Designing a minibinder against a molybdopterin synthase sulfur carrier subunit

This site mixes exposed hydrophobic side chains, on strands and loops, with arginines and small polar groups. A binder has to cover the greasy parts without crowding them or leaving buried polar atoms unpartnered. The target is the molybdopterin synthase sulfur carrier subunit from Ktedonobacterales, and the binder has 92 residues. Every structure and outcome here is a prediction, and none comes from a binding measurement.

Target: MSDPVKVTATLRLPSTLSAYSGGKSQITVEAATVEQLLDALHKEHPLVWERLCTEQGAIREHVRIFVNNQLISGDEGLKTVLQPGQEVIVLPTTFNV

Starting binder: SNPKANVYRYLIREPAKDDPGARKELLDILDSMPDLTEDELKELARALVKAIKAGRIKPKYVEALKAAFEVTAWMMGADAEAVVSVFDEVDQ

The two are predicted to dock like this:
Amino acid sequence: MSDPVKVTATLRLPSTLSAYSGGKSQITVEAATVEQLLDALHKEHPLVWERLCTEQGAIREHVRIFVNNQLISGDEGLKTVLQPGQEVIVLPTTFNV
Amino acid sequence: SNPKANVYRYLIREPAKDDPGARKELLDILDSMPDLTEDELKELARALVKAIKAGRIKPKYVEALKAAFEVTAWMMGADAEAVVSVFDEVDQ
């Protein structure tokens, strides 16, 4: 089996992203992995996605993503499997944006 | 897991890396706080606001600092709104 089963994942957004999410502090998407979550975000909330990812689809160097309070990193981090009830938290820095 | 290490990583090292005066001030405050509590996180935020108002830290860092404090509060189980609202005082 190439991919785990999709779950309803919750992406928690700091208040500095409110302008890009239409005022939402949380976004729910169906995804099995962090990579699928970012793909769904690109489709459904492109302005939030642009704050987190480059045009090439890579996570921006200064962005931090946490799954269940654990920092993910690198290409292995994108393969992180999401479980029901886990929160995905993003920390976008605005220092370079 | 260690709250001070998280504060150092996410609040001080990244946001203040280009401002050595702000970094020194925040490190001095952190050294006075052996156990970083929610109240101490607010005090750190207040010290940062005071430094911004005095011109020791550039105001362009406010939004990034608010995000870093908000996420840190969430990870500590603290009241993130209470911590982040300290930054409203920049405009007072």

The binder meets the target mainly through helices 1 and 4. Each mutant is built on and compared with the template, the best design so far.

Problem. How does the binder fare with asparagine in place of Lys66 and tyrosine in place of Trp74, both in helix 4?

Solution. The mutant scores below the template. Lys66 only grazes the target's Thr16, while Trp74 rests on its Arg12, Leu13, Pro14 and Ile89. The mutant cannot be placed reliably, so neither substitution can be singled out.

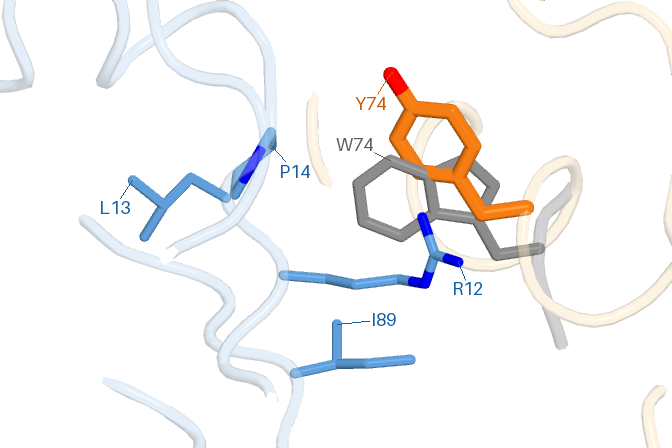
Tyrosine in place of Trp74 near the target's Arg12, Leu13, Pro14 and Ile89, with the old side chain gray, the new one orange and target residues blue. Dashes in these pictures mark polar contacts in a single prediction; the text follows the consensus of the predictions, so the two can differ.

Problem. What does threonine in place of Glu14, in helix 1, do?

Solution. It comes out far behind in the prediction, with no dependable pose. Glu14 only brushes the target's Arg64 and Phe95, which hardly explains so large a loss. Threonine's shorter reach or weaker helix preference may matter.

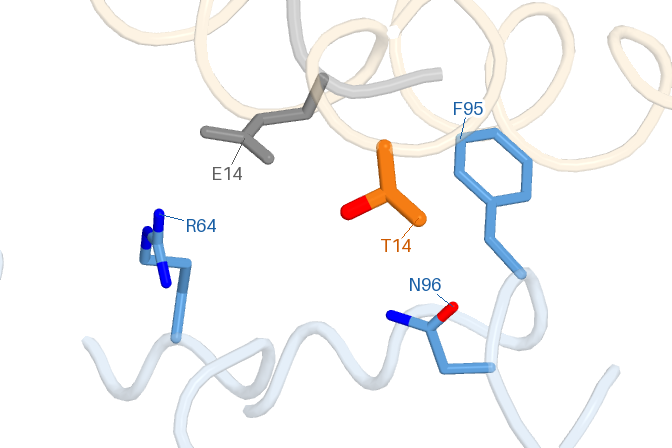
Threonine in place of Glu14, overlaid on the template's pose, with the target's Arg64, Phe95 and Asn96.

Problem. What follows from glutamate in place of Trp74?

Solution. This mutant scores far above the template and replaces it. Glu74 only skims the target's Arg12, Leu13 and Ser25, and the binder shifts. Its Lys4 and Val7 gain contact with the target's Asn69, Val7 also meets Phe66, and the binder's Met75 leaves both. The bulky indole may have prevented a better seating of helix 1.

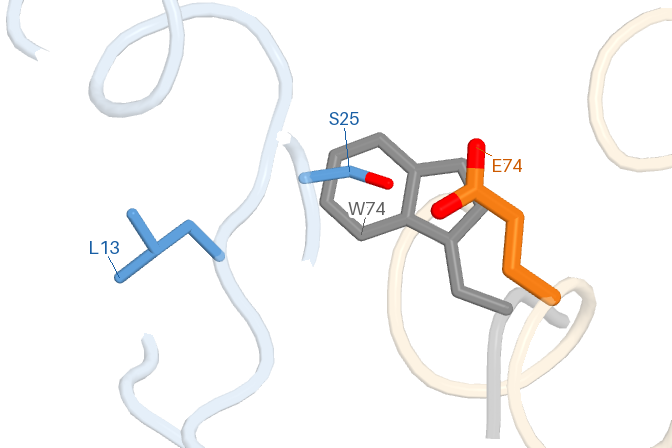
Glutamate in place of Trp74, the old binder overlaid on the new pose, with the target's Leu13 and Ser25.

Problem. How does leucine in place of Lys4, early in helix 1, compare?

Solution. The two designs score about level, and the template stays. Either side chain lies against the target's Asn69, suggesting that the charge is dispensable. The binder's Pro3 gains a backbone hydrogen bond to Asn69, while its Pro15 loses contact with the target's Phe95.

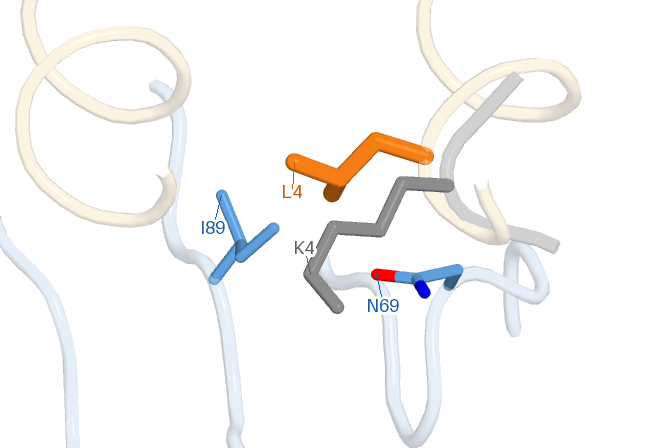
Leucine in place of Lys4, with the target's Asn69 and Ile89.

Problem. What is the effect of tryptophan in place of Ala68, in helix 4?

Solution. The prediction puts it far behind. Alanine's methyl group sits against the target's Leu91, and with tryptophan the pose becomes uncertain. There is probably no room for an indole.

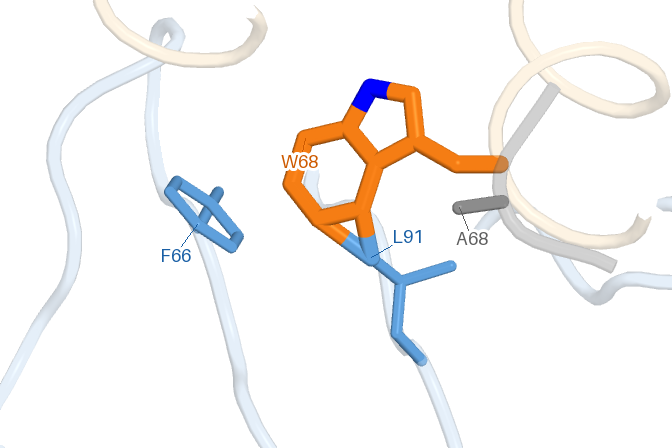
Tryptophan in place of Ala68, with the target's Phe66 and Leu91.

Problem. What happens with phenylalanine in place of Glu14 and, in helix 4, glycine in place of Ala64?

Solution. The pair scores far below the template. Both original residues lean on the target's Phe95, and the mutant has no reliable placement. The ring might crowd Phe95 or glycine might loosen the helix; this mutant cannot separate the two.

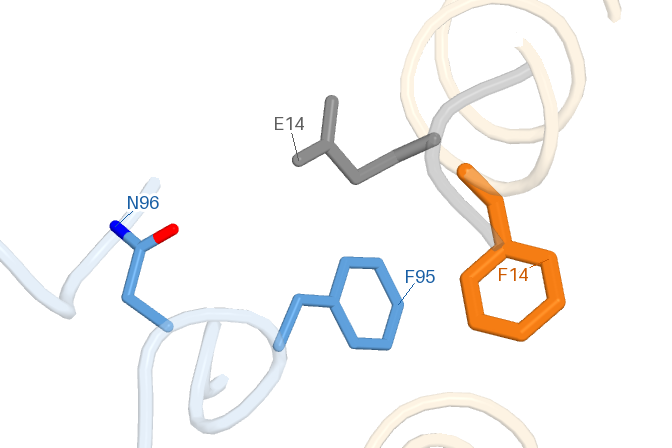
Phenylalanine in place of Glu14, overlaid on the template's pose, with the target's Phe95 and Asn96.

Problem. How does phenylalanine in place of Leu11, in helix 1, perform?

Solution. It falls far behind in the prediction. Leu11 nestles against the target's Phe95, whereas the mutant yields no trustworthy complex. Both residues are hydrophobic, so shape is the likely difficulty: a broad, rigid ring may not fit.

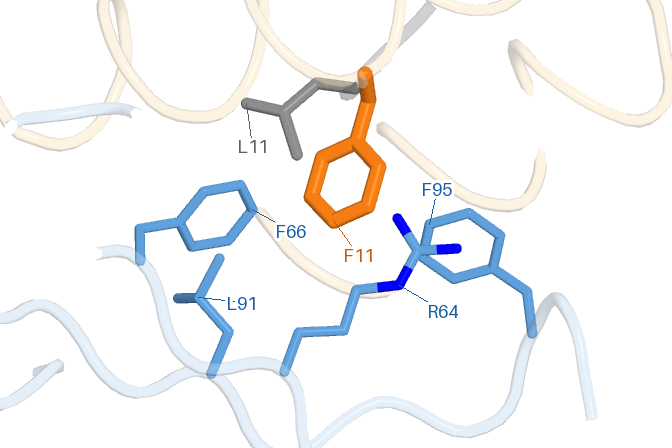
Phenylalanine in place of Leu11, with the target's Arg64, Phe66, Leu91 and Phe95.

Problem. What about serine in place of Glu14 and glutamate in place of Pro15, in the adjoining loop?

Solution. Together they score far below the template, and the pose is unresolved. Both original side chains touch the target's Phe95. Serine may lack the reach, and glutamate gives up proline's rigid, nonpolar ring, but their separate effects are unknown.

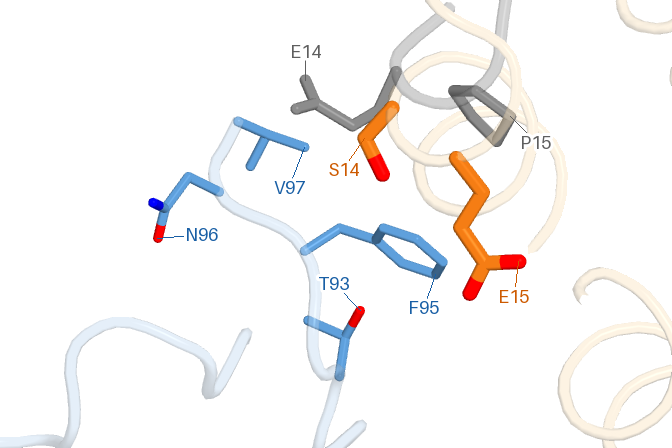
Serine in place of Glu14 and glutamate in place of Pro15, with the target's Thr93, Phe95, Asn96 and Val97.

Problem. Where does glycine in place of Ala67, in helix 4, leave the design?

Solution. It comes out far behind in the prediction and cannot be positioned with confidence. Ala67 makes only glancing contact with the target's Pro14, so glycine's tendency to destabilize helices may matter more than the missing contact.

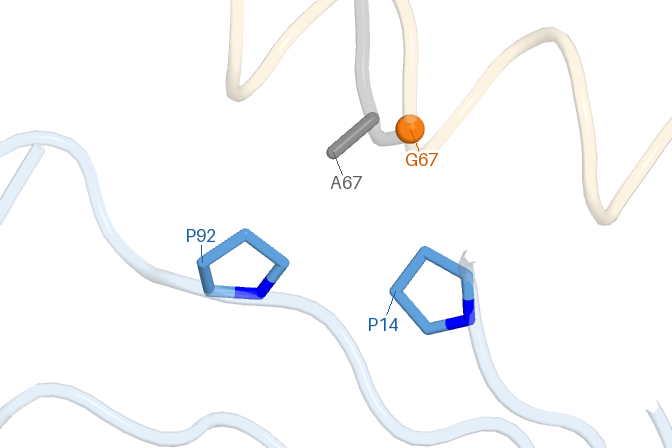
Glycine in place of Ala67, with the target's Pro14 and Pro92.

Problem. What results from leucine in place of Lys4 with aspartate in place of Ala64?

Solution. The mutant scores above the template, and both substitutions carry forward. Where alanine touched only the target's Phe95, aspartate lies against Thr93, Thr94 and Phe95 and hydrogen bonds to Thr94's backbone and side chain. The binder's Val71 loses the target's Leu91. Leu4 and the Pro3 backbone meet the target's Asn69 as they did when leucine alone made no difference, so the gain probably comes from aspartate pairing with the loop's polar groups.

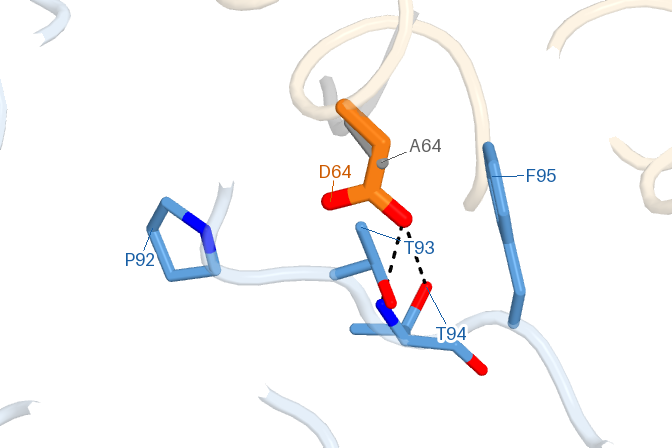
Aspartate in place of Ala64, with the target's Pro92, Thr93, Thr94 and Phe95.

Problem. How do aspartate in place of Tyr10, in helix 1, and valine in place of Pro15 fare together?

Solution. They score far below the template. Tyr10 hydrogen bonds to the target's Arg64 and covers Phe66, Leu71 and Phe95; aspartate offers just a salt bridge to Arg64. Valine scarcely reaches Phe95, on which proline rested. The binder shifts and helix 1 leaves the target's Asn69. New contacts with the target's Phe66 and a salt bridge from Glu74 to its Arg12 apparently do not compensate. Either substitution could be responsible.

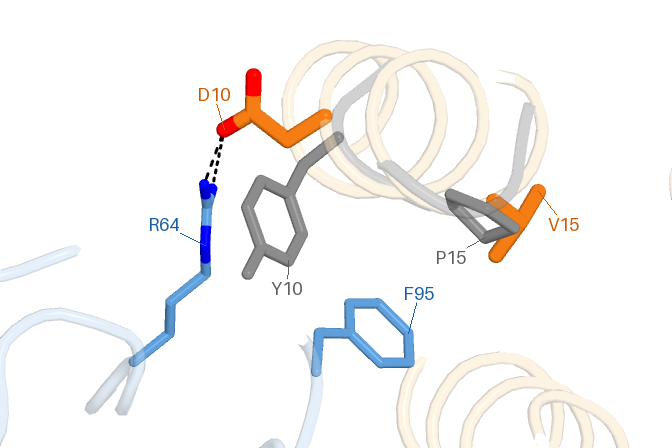
Aspartate in place of Tyr10 and valine in place of Pro15, the old binder overlaid on the new pose, with the target's Arg64 and Phe95.

Problem. What comes of methionine in place of Leu11 and histidine in place of the loop residue Lys17?

Solution. The mutant comes out ahead in the prediction and becomes the template. Methionine keeps leucine's contact with the target's Phe95 and also reaches Leu91, perhaps because its flexible chain fits where phenylalanine could not. Lys17 grazed the target's Asn96, while histidine makes no lasting contact. The binder's Pro3 loses its hydrogen bond to the target's Asn69. The contacts point to methionine, though both substitutions arrive together.

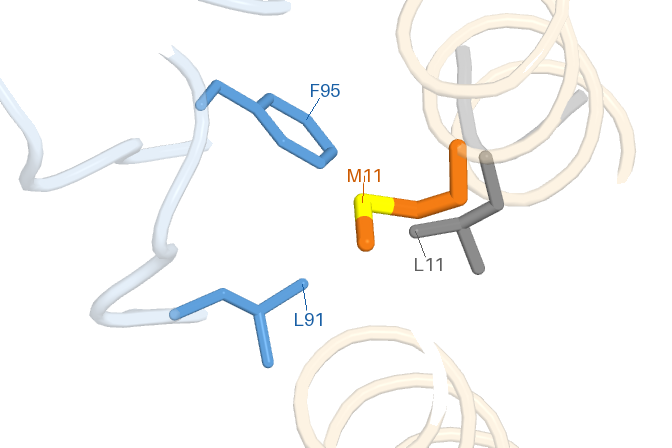
Methionine in place of Leu11, with the target's Leu91 and Phe95.

Problem. What does isoleucine in place of Thr72, in helix 4, do?

Solution. It scores below the template. Threonine brushes the target's Ile89, but isoleucine finds no stable partner. The binder's Tyr10 and Met11 both lose the target's Phe95, although Met11 gains Thr93. The harm may therefore be indirect, through disturbed packing of helix 1.

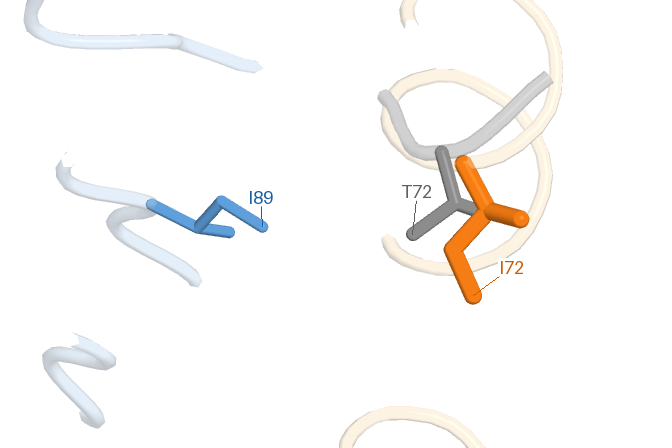
Isoleucine in place of Thr72, with the target's Ile89.

Problem. How does lysine in place of His17 compare?

Solution. The prediction is essentially unchanged, and the template keeps histidine. Neither residue stays in contact with the target. Since undoing this substitution costs nothing evident, the earlier gain most likely belongs to Met11.

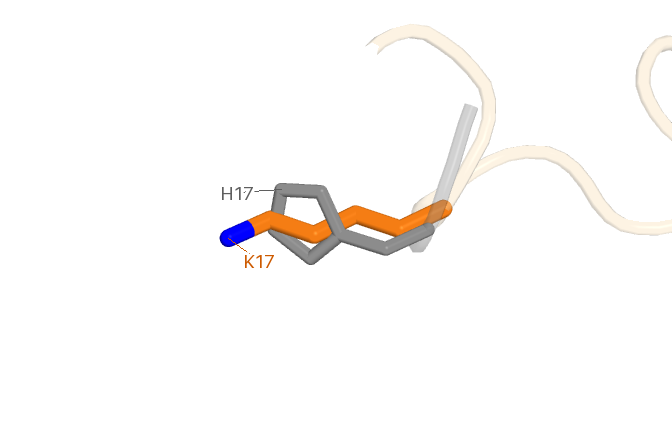
Lysine in place of His17, with no target residue near enough to draw.

Problem. What is the result of leucine in place of Val7, in helix 1?

Solution. The mutant scores far below the template. Valine sits against the target's Phe66 and Asn69. Leucine keeps Phe66 but trades Asn69 for Ile89, and the binder's Met11 loses the target's Leu91. The longer side chain probably upsets a close fit.

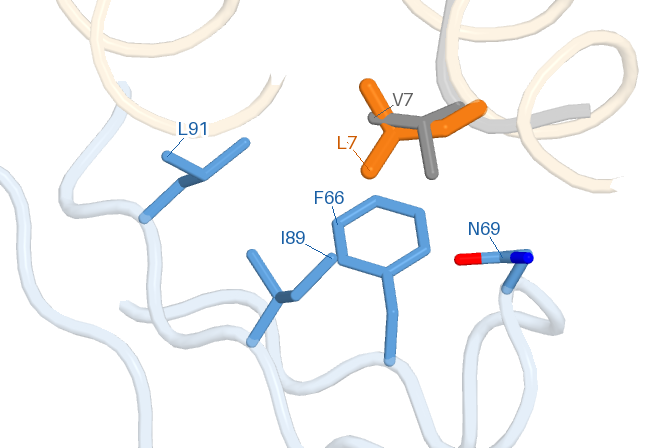
Leucine in place of Val7, with the target's Phe66, Asn69, Ile89 and Leu91.

Problem. What happens with glutamate in place of Tyr10?

Solution. It roughly ties with the template, which retains tyrosine. Glutamate keeps contact with the target's Phe66 and Leu71 but gives up Arg64 and Phe95. In possible compensation, the binder's Asn6 hydrogen bonds to the backbone of the target's Asn69, and Met11 gains Phe66. A ring thus seems optional here; the earlier aspartate may have been too short, or let down by the accompanying valine.

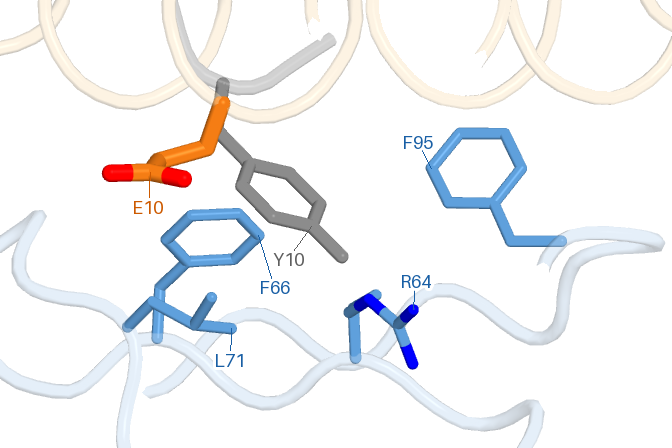
Glutamate in place of Tyr10, with the target's Arg64, Phe66, Leu71 and Phe95.

Problem. How does the binder do with lysine in place of His17 and histidine in place of Met33, both in loops?

Solution. It comes out behind in the prediction. Neither position holds a target contact before or after, and the binder's Val71 regains the target's Leu91, so the contacts do not explain the loss. Lysine alone was neutral, which implicates His33, perhaps through the binder's own fold.

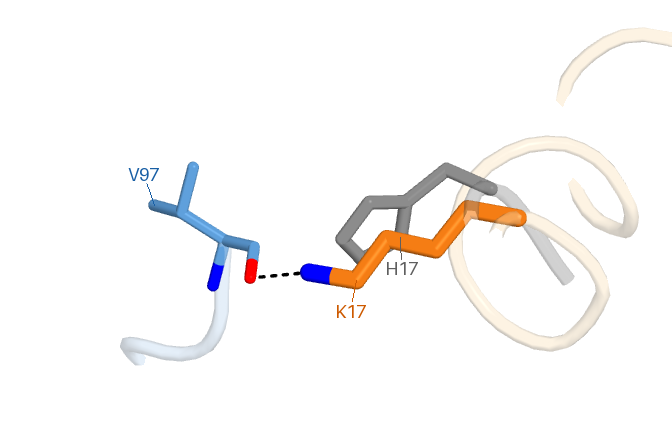
Lysine in place of His17, with the target's Val97.

The best design overall carries Leu4, Met11, His17, Asp64 and Glu74. It scores far above the starting binder, and its interface is predicted with confidence.

Final binder: SNPLANVYRYMIREPAHDDPGARKELLDILDSMPDLTEDELKELARALVKAIKAGRIKPKYVEDLKAAFEVTAEMMGADAEAVVSVFDEVDQ

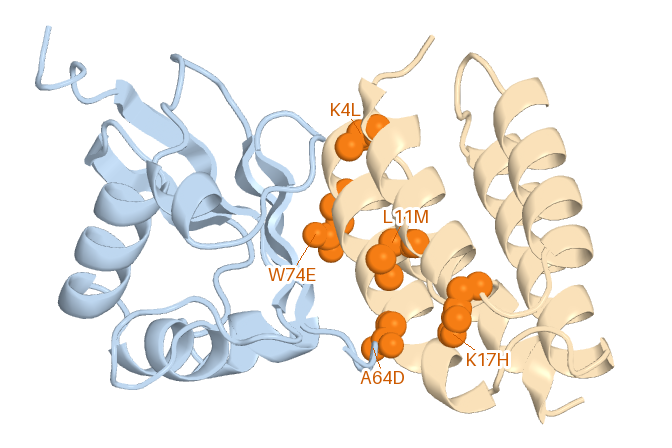
The final complex, with the target pale blue, the binder pale orange and side chains that differ from the start as orange spheres.

The predictions favor a binder that surrounds the target's Phe95, here with Tyr10, Met11, Glu14, Pro15, Tyr61 and Asp64. Position 11 suits a flexible hydrophobic chain that also reaches the target's Leu91, and position 64 a short carboxylate that hydrogen bonds to its Thr94. Glutamate is preferred at 14, while 10 accepts tyrosine or glutamate.

Compact side chains are favored where the fit appears close: Val7 against the target's Phe66 and Asn69, Ala67 against its Pro14, and Ala68 against its Leu91. The binder's Glu70 hydrogen bonds to the target's Ser15, and its Val71 and Met75 cover Ile89, though none of these was varied. Position 74 does much better with glutamate than tryptophan.

The predictions argue against extra bulk at binder positions 7 and 68, phenylalanine at 11, threonine at 14, glycine at 67 and isoleucine at 72. On this site, added hydrophobic surface is expected to help only where its shape fits.